Fitting a minibinder to the sheet face of rabbit OX40 ligand

A β-sheet face poses an awkward chemical problem: its nonpolar side chains lie among polar and charged ones, and a partner must cover the first kind without leaving the others short of hydrogen bonds. Here the sheet belonged to the TNF homology domain of rabbit tumor necrosis factor ligand superfamily member 4 (OX40 ligand). An 83-residue minibinder met it with two helices and a connecting segment containing a short strand.

Target sequence: PIENIMTQLQILTSHECEEDSFILPLQKRDGTMEVQNNSVVIQCDGFYLLSLKGYFSQEVSISLHYRKGEEPFPILKKTKFANSNVVLKLGYKDKVYLNVTTDSASCKQLSVNAGELIVI

Starting binder: QRRERELAEELRRLARELAALLSGYSNAEDTNAIVDINKGRPYTDDPDEEVDEEEYARVVRRTQEIVAEMIASAREFLRLLRQ

Predicted starting complex, target first:
Amino acid sequence: PIENIMTQLQILTSHECEEDSFILPLQKRDGTMEVQNNSVVIQCDGFYLLSLKGYFSQEVSISLHYRKGEEPFPILKKTKFANSNVVLKLGYKDKVYLNVTTDSASCKQLSVNAGELIVI
Amino acid sequence: QRRERELAEELRRLARELAALLSGYSNAEDTNAIVDINKGRPYTDDPDEEVDEEEYARVVRRTQEIVAEMIASAREFLRLLRQ
């Protein structure tokens, strides 16, 4: 079915920097993939394209967590602009989330403009 | 309606081509194969494995082309859904 080909997630626009790292809050806008606790839940083995876009109000580093026990994959290091595409092989019940790291000493609030994650 | 279906069919074709390309390259037992198309470097779990860098570069380039087309098609599809 066409509606199962991709899912679009919106990145919330504002976050308080209470810690120097946190899981990026995601809200589903379109598509049928399940999202639990800001994580995309993988229902079928296969290759997945993750496309991350957005503008951050300050420099961030982002790591991709995709399987418990595996080392997270660093997508972005110290940047204000995200336009990153990653293809990875995922399996049933894998969960995918993004961990954002900021400099908590200089960060009071992180703003995200036009933030989205597309999963194909 | 017709355009949305064409884009979905194109996305499925591209996804199948991408999966075929990467399955032929990645180890069948390597469930953690990640292609970081922004860096253009091979990923391998075996540090002793020799890599044909020219062949790998071609695989990465084709992957980048497929991914670019997939993203463009997905964005067009999303745009049509909002009309």
């Amino acid at each position: 079915p066409i509606e199962n080909i991709m899912t679009q997630l919106q990145i919330l626009t504002s976050h308080e920097c209470e810690e120097d790292s946190f899981i990026l809050p995601l809200q589903k806008r379109d598509g049928t993939m399940e999202v639990q606790n800001n994580s995309v839940v993988i229902q079928c083995d296969g290759f997945y394209l993750l496309s991350l876009k957005g503008y951050f109000s300050q420099e961030v580093s982002i790591s991709l967590h995709y399987r418990k026990g595996e080392e997270p994959f660093p997508i972005l290091k110290k940047t204000k602009f995200a336009n990153s595409n990653v293809v990875l092989k995922l399996g049933y019940k894998d969960k995918v989330y993004l961990n954002v790291t900021t400099d908590s000493a200089s960060c009071k609030q992180l703003s995200v403009n036009a933030g989205e994650l597309i999963v194909i | 309606q017709r355009r949305e279906r064409e884009l979905a069919e194109e996305l499925r074709r591209l996804a199948r081509e991408l999966a075929a390309l990467l399955s032929g390259y990645s180890n069948a037992e390597d469930t953690n194969a990640i292609v970081d198309i922004n860096k253009g470097r091979p990923y391998t779990d075996d540090p002793d494995e020799e890599v044909d860098e020219e062949e790998y570069a071609r695989v990465v380039r084709r992957t980048q082309e497929i991914v670019a087309e997939m993203i463009a098609s997905a964005r067009e599809f999303l745009r049509l859904l909002r009309q």

All structures were predicted by computer, and all outcomes were computed from the modelled interfaces rather than measured. Each mutant carried replacements in the binder and was compared with the parent sequence, the best design up to that point.

The first mutant, Ala74 to Ser with Arg75 to Tyr in the second helix, ranked level with the parent sequence. Arg75 had formed a salt bridge with target Glu116 while lying near the like charge of target Lys53. Tyrosine hydrogen-bonded to both and leaned on target Ile118, and serine touched target Met6 as alanine had. Relief from repulsion may have offset the lost ion pair. Neither replacement was kept.

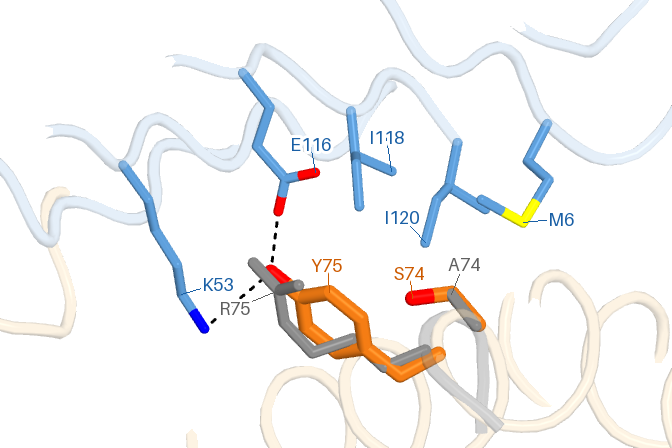
Arg75 to Tyr and Ala74 to Ser, with old side chains in gray, new ones in orange, and target Met6, Lys53, Glu116 and Ile118 in blue. Throughout, dashed lines are the polar contacts of just the one model drawn; only those that persist from model to model count as bonds in the text.

Ala8 to Phe with Arg82 to Glu ranked lower and was dropped. In the first helix, Ala8 had touched target Ile2, and the ring extended this to Pro1 and Ile5, but binder Arg12 lost its hold on that stretch. At the end of the second helix, glutamate gave up the arginine's hydrogen bond to target Gln8 and salbridge to target Asp30. Either loss could have contributed.

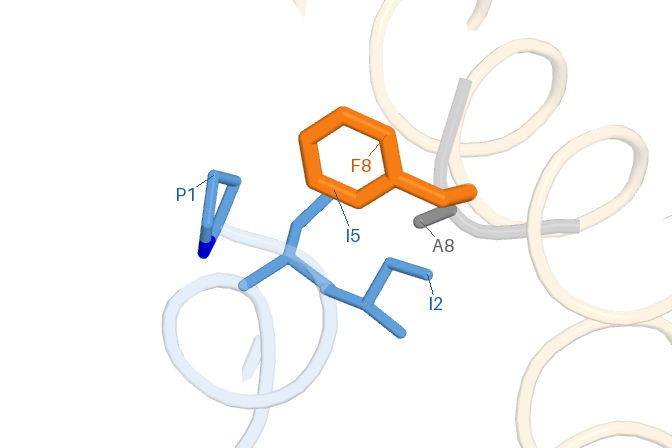
Ala8 to Phe, shown with target Pro1, Ile2 and Ile5.

Ala19 to Asn with Ile37 to Val ranked higher and became the parent sequence. Ala19, in the first helix, had only grazed target Phe47, whereas asparagine rested against it and hydrogen-bonded to its backbone. Just past the binder's strand, valine kept the isoleucine's contact with target Asn85 and added a main-chain hydrogen bond to it. That extended the pairing already made between binder Val35 and target Val87, perhaps because a smaller side chain let the backbones approach.

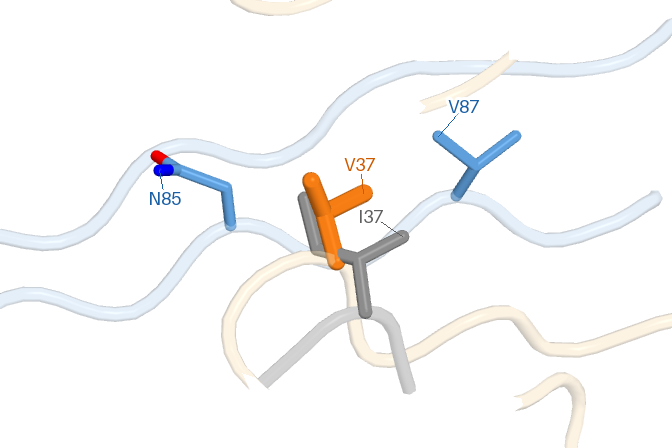
Ile37 to Val, shown with target Asn85 and Val87.

Three replacements in the second helix, Ile71 to Leu, Phe77 to Tyr and Arg82 to His, ranked slightly higher and were carried forward together. Position 71 moved from target Asn85 to Leu49, a more natural partner for a hydrocarbon. Tyrosine reached target Met6 as well as the Ile2 that phenylalanine had touched. Histidine lost the hydrogen bond to target Gln8 but removed a positive charge from beside target Arg29. The small gain could not be assigned to any one change.

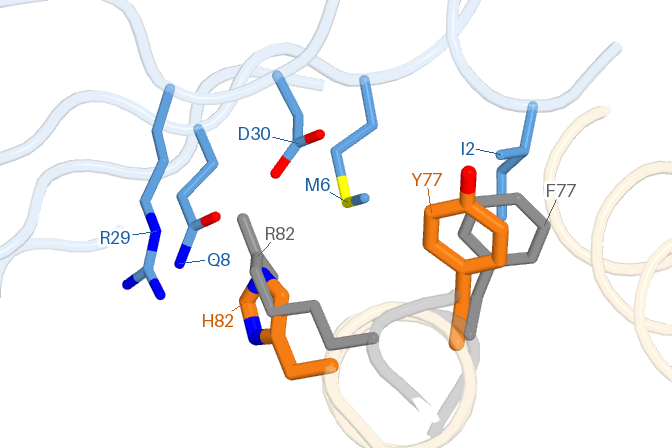
Arg82 to His and Phe77 to Tyr, with target Ile2, Met6, Gln8, Arg29 and Asp30.

Combining Leu22 to Phe, Asn32 to Glu and Asp36 to Gln left the ranking unchanged, and the parent sequence stood. Phe22, in the first helix, added target Val87 to the leucine's contact with Phe47. In the loop, Glu32 turned a hydrogen bond with target Arg67 into a salt bridge. In the strand, where aspartate had made little contact, Gln36 reached target Phe73 and the backbone of Ile75. However, binder Asp45 now approached the like charge of target Glu70, and binder Tyr77 left target Met6, possibly cancelling these gains.

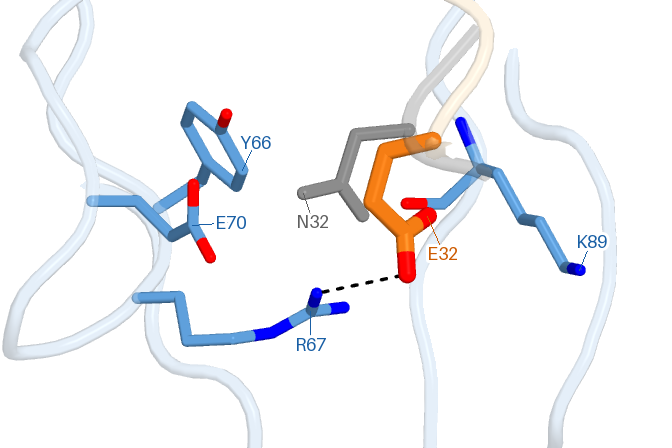
Asn32 to Glu, with target Tyr66, Arg67, Glu70 and Lys89.

Asp30 to Gln with Val37 to Leu ranked about the same and was not retained. Neither side chain at loop position 30 engaged the target consistently. Leucine still lay against target Asn85 but lacked the main-chain hydrogen bond, so that bond appeared dispensable, or was compensated by new contacts such as one from the backbone of binder Ala28 to target Lys89.

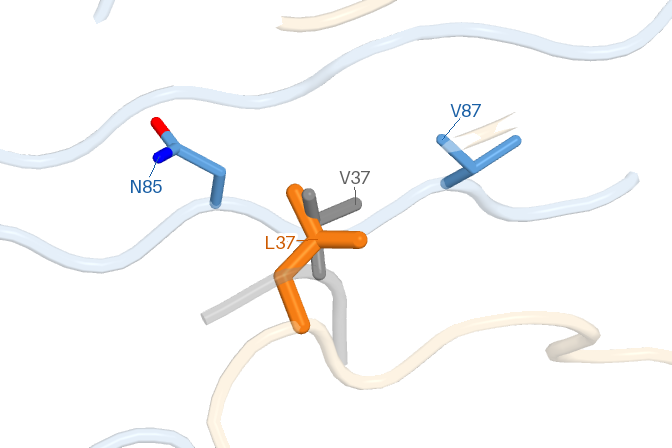
Val37 to Leu, with target Asn85 and Val87.

With Val35 to Ile and Val37 to Arg, the mutant ranked slightly lower and was set aside. The binder shifted on the target, and both positions lost their main-chain hydrogen bonds. Ile35 lay against target Val86 and Val87, while Arg37 found no lasting partner. Disturbed strand pairing may have played a part, though it could not be separated from the overall shift.

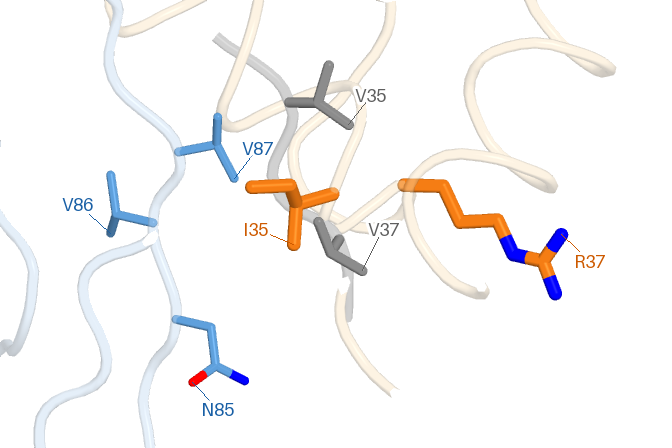
Val35 to Ile and Val37 to Arg, with the old binder laid onto the new pose beside target Asn85, Val86 and Val87.

Asn32 to Tyr with Ala74 to Met tied with the parent sequence, which stayed. Methionine reached beyond target Met6 to Ile118 and Ile120, a chemically suitable nonpolar patch. Tyrosine, though, abandoned the asparagine's contacts with target Tyr66 and Arg67 and merely brushed Phe47. A gain on the helix may have balanced a loss in the loop.

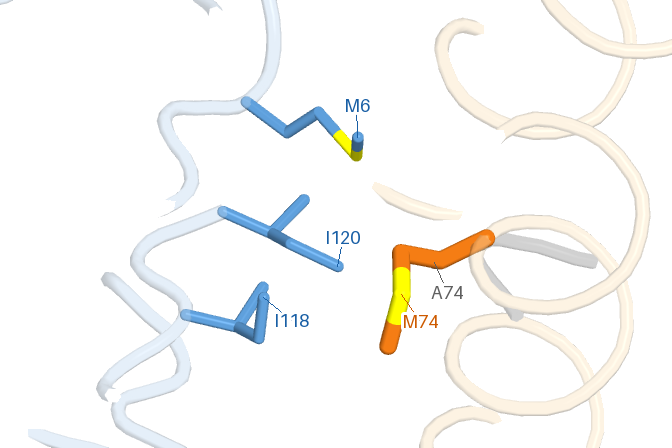
Ala74 to Met, with target Met6, Ile118 and Ile120.

Three reversions, Asn19 to Ala, Tyr77 to Phe and His82 to Arg, made no real difference to the ranking and were not adopted. Alanine touched target Phe47 without the hydrogen bond, and phenylalanine covered target Ile2 and Met6 as tyrosine had. Arginine regained target Gln8 and Asp30, at the price of approaching Arg29. This mutant differed from the start only by Val37 and Leu71, suggesting that those two together could sustain the earlier gains.

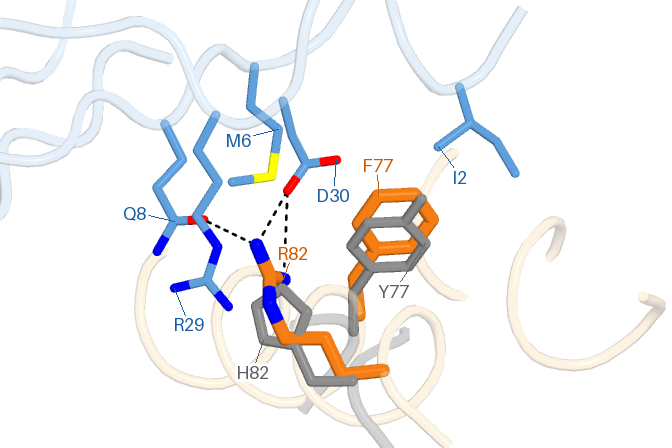
His82 to Arg and Tyr77 to Phe, with target Ile2, Met6, Gln8, Arg29 and Asp30.

Ala8 to Leu with His82 to Arg ranked slightly higher, giving a new parent sequence. The contacts did not explain why. Leucine lost the alanine's contact with target Ile2 and only skimmed Ile5. Arginine, replacing a scarcely engaged histidine, sat near the like charge of target Arg29 without recovering its polar bonds.

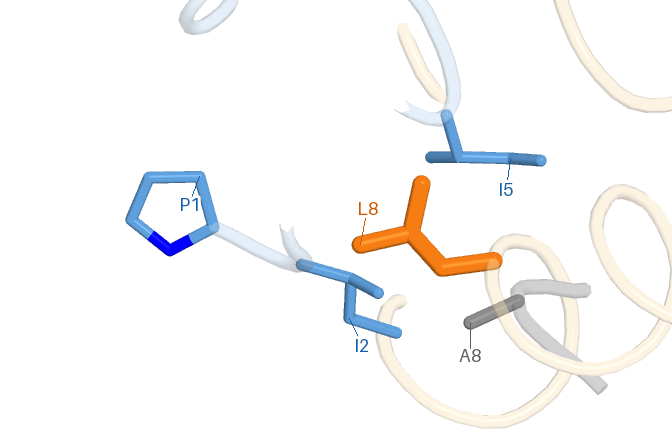
Ala8 to Leu, with target Pro1, Ile2 and Ile5.

In the loop, Ser26 to Ile with Thr31 to Glu ranked slightly lower and was discarded. Isoleucine settled onto target Phe47, which serine had hardly reached, and glutamate grazed target Lys89 where threonine had had no stable partner. No lost contact accounted for the decline, although the replacements might have suited the loop's own conformation less well.

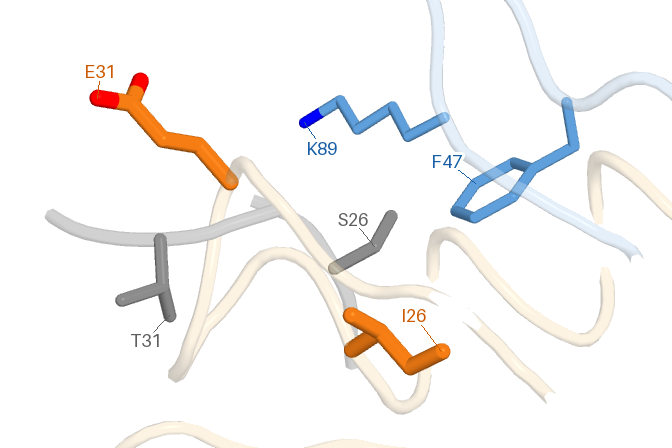
Ser26 to Ile and Thr31 to Glu, with target Phe47 and Lys89.

Leu8 to Ile, Leu22 to Tyr and Ser23 to Leu, all in the first helix, ranked alongside the parent sequence and did not replace it. Ile8 met target Ile5 more fully, and Tyr22 spanned target Phe47 and Val87, while Leu23 lost the serine's faint contact with target Phe47. Once again, a mutant with a ring at position 22 reached further without ranking higher.

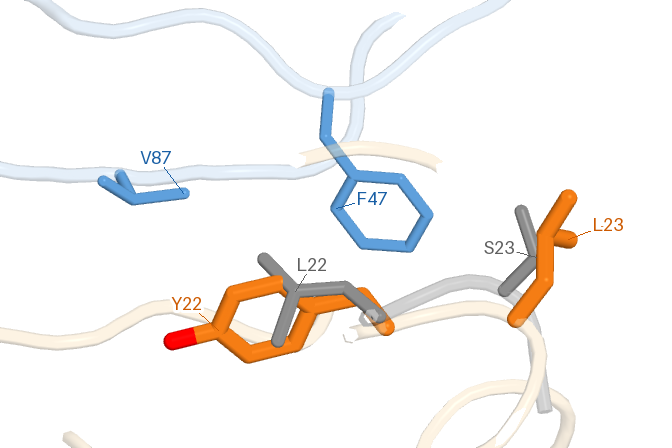
Leu22 to Tyr and Ser23 to Leu, with target Phe47 and Val87.

After Thr31 to Glu and Arg75 to Asp, the ranking held steady, and neither was kept. Asp75 mirrored the arginine, pairing with target Lys53 and facing the like charge of Glu116. With opposite charges side by side on the target, either sign probably bought one attraction and one repulsion. The previously unengaged position 31 struck a similar bargain between target Arg67 and Glu70.

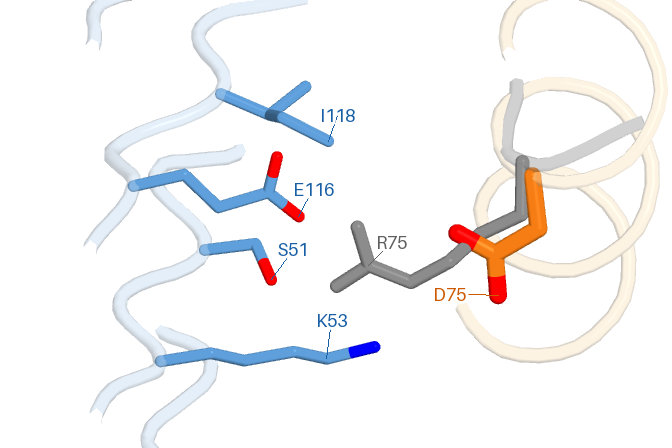
Arg75 to Asp, with target Ser51, Lys53, Glu116 and Ile118.

Ser23 to Phe, Val37 to His and Leu71 to Ile together ranked about even, leaving the parent sequence in place. Phe23 turned a marginal contact into a broad one across target Gly46, Phe47 and Lys89, and Ile71 kept target Leu49 while adding Asn85. His37 disengaged, and binder Val35 lost its main-chain bond to target Val87. The new packing may have made up for the lost strand pairing.

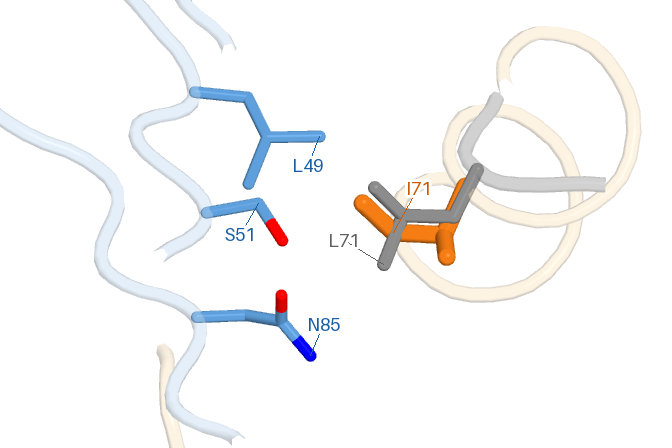
Leu71 to Ile, with target Leu49, Ser51 and Asn85.

The best design overall was the tenth mutant, which ranked far higher than the start and had a confidently predicted interface. It carried Ala8 to Leu, Ala19 to Asn, Ile37 to Val, Ile71 to Leu and Phe77 to Tyr, with Arg82 restored.

Final binder: QRRERELLEELRRLARELNALLSGYSNAEDTNAIVDVNKGRPYTDDPDEEVDEEEYARVVRRTQEIVAEMLASAREYLRLLRQ

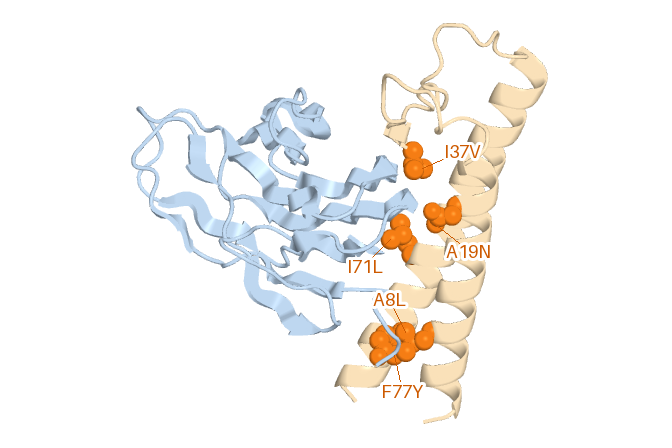
The final complex, with the target in pale blue, the binder in pale orange, and side chains that differ from the start as orange spheres.

The predictions favored a mostly nonpolar interface with a short stretch of paired backbone. The binder's first helix placed Leu11, Leu18 and Leu22 on target Ile5, Val87 and Phe47, respectively, with binder Asn19 supplying an apparently optional hydrogen bond. The second helix gathered nonpolar Val67, Met70 and Leu71 around target Leu49, and set an aromatic residue at position 77 and Leu78 against target Met6. Between the helices, binder Ile34 covered target Phe73 and Leu88, while compact valines at binder positions 35 and 37 paired with the backbone of target Val87 and Asn85.

The combinations to avoid in the binder, by these predictions, were Phe8 with Glu82 and, less strongly, Ile35 with Arg37 and Ile26 with Glu31. Mutants that reversed the charge at position 75, or added bulk at 22, 23 or 74, showed no computed advantage over the parent sequence.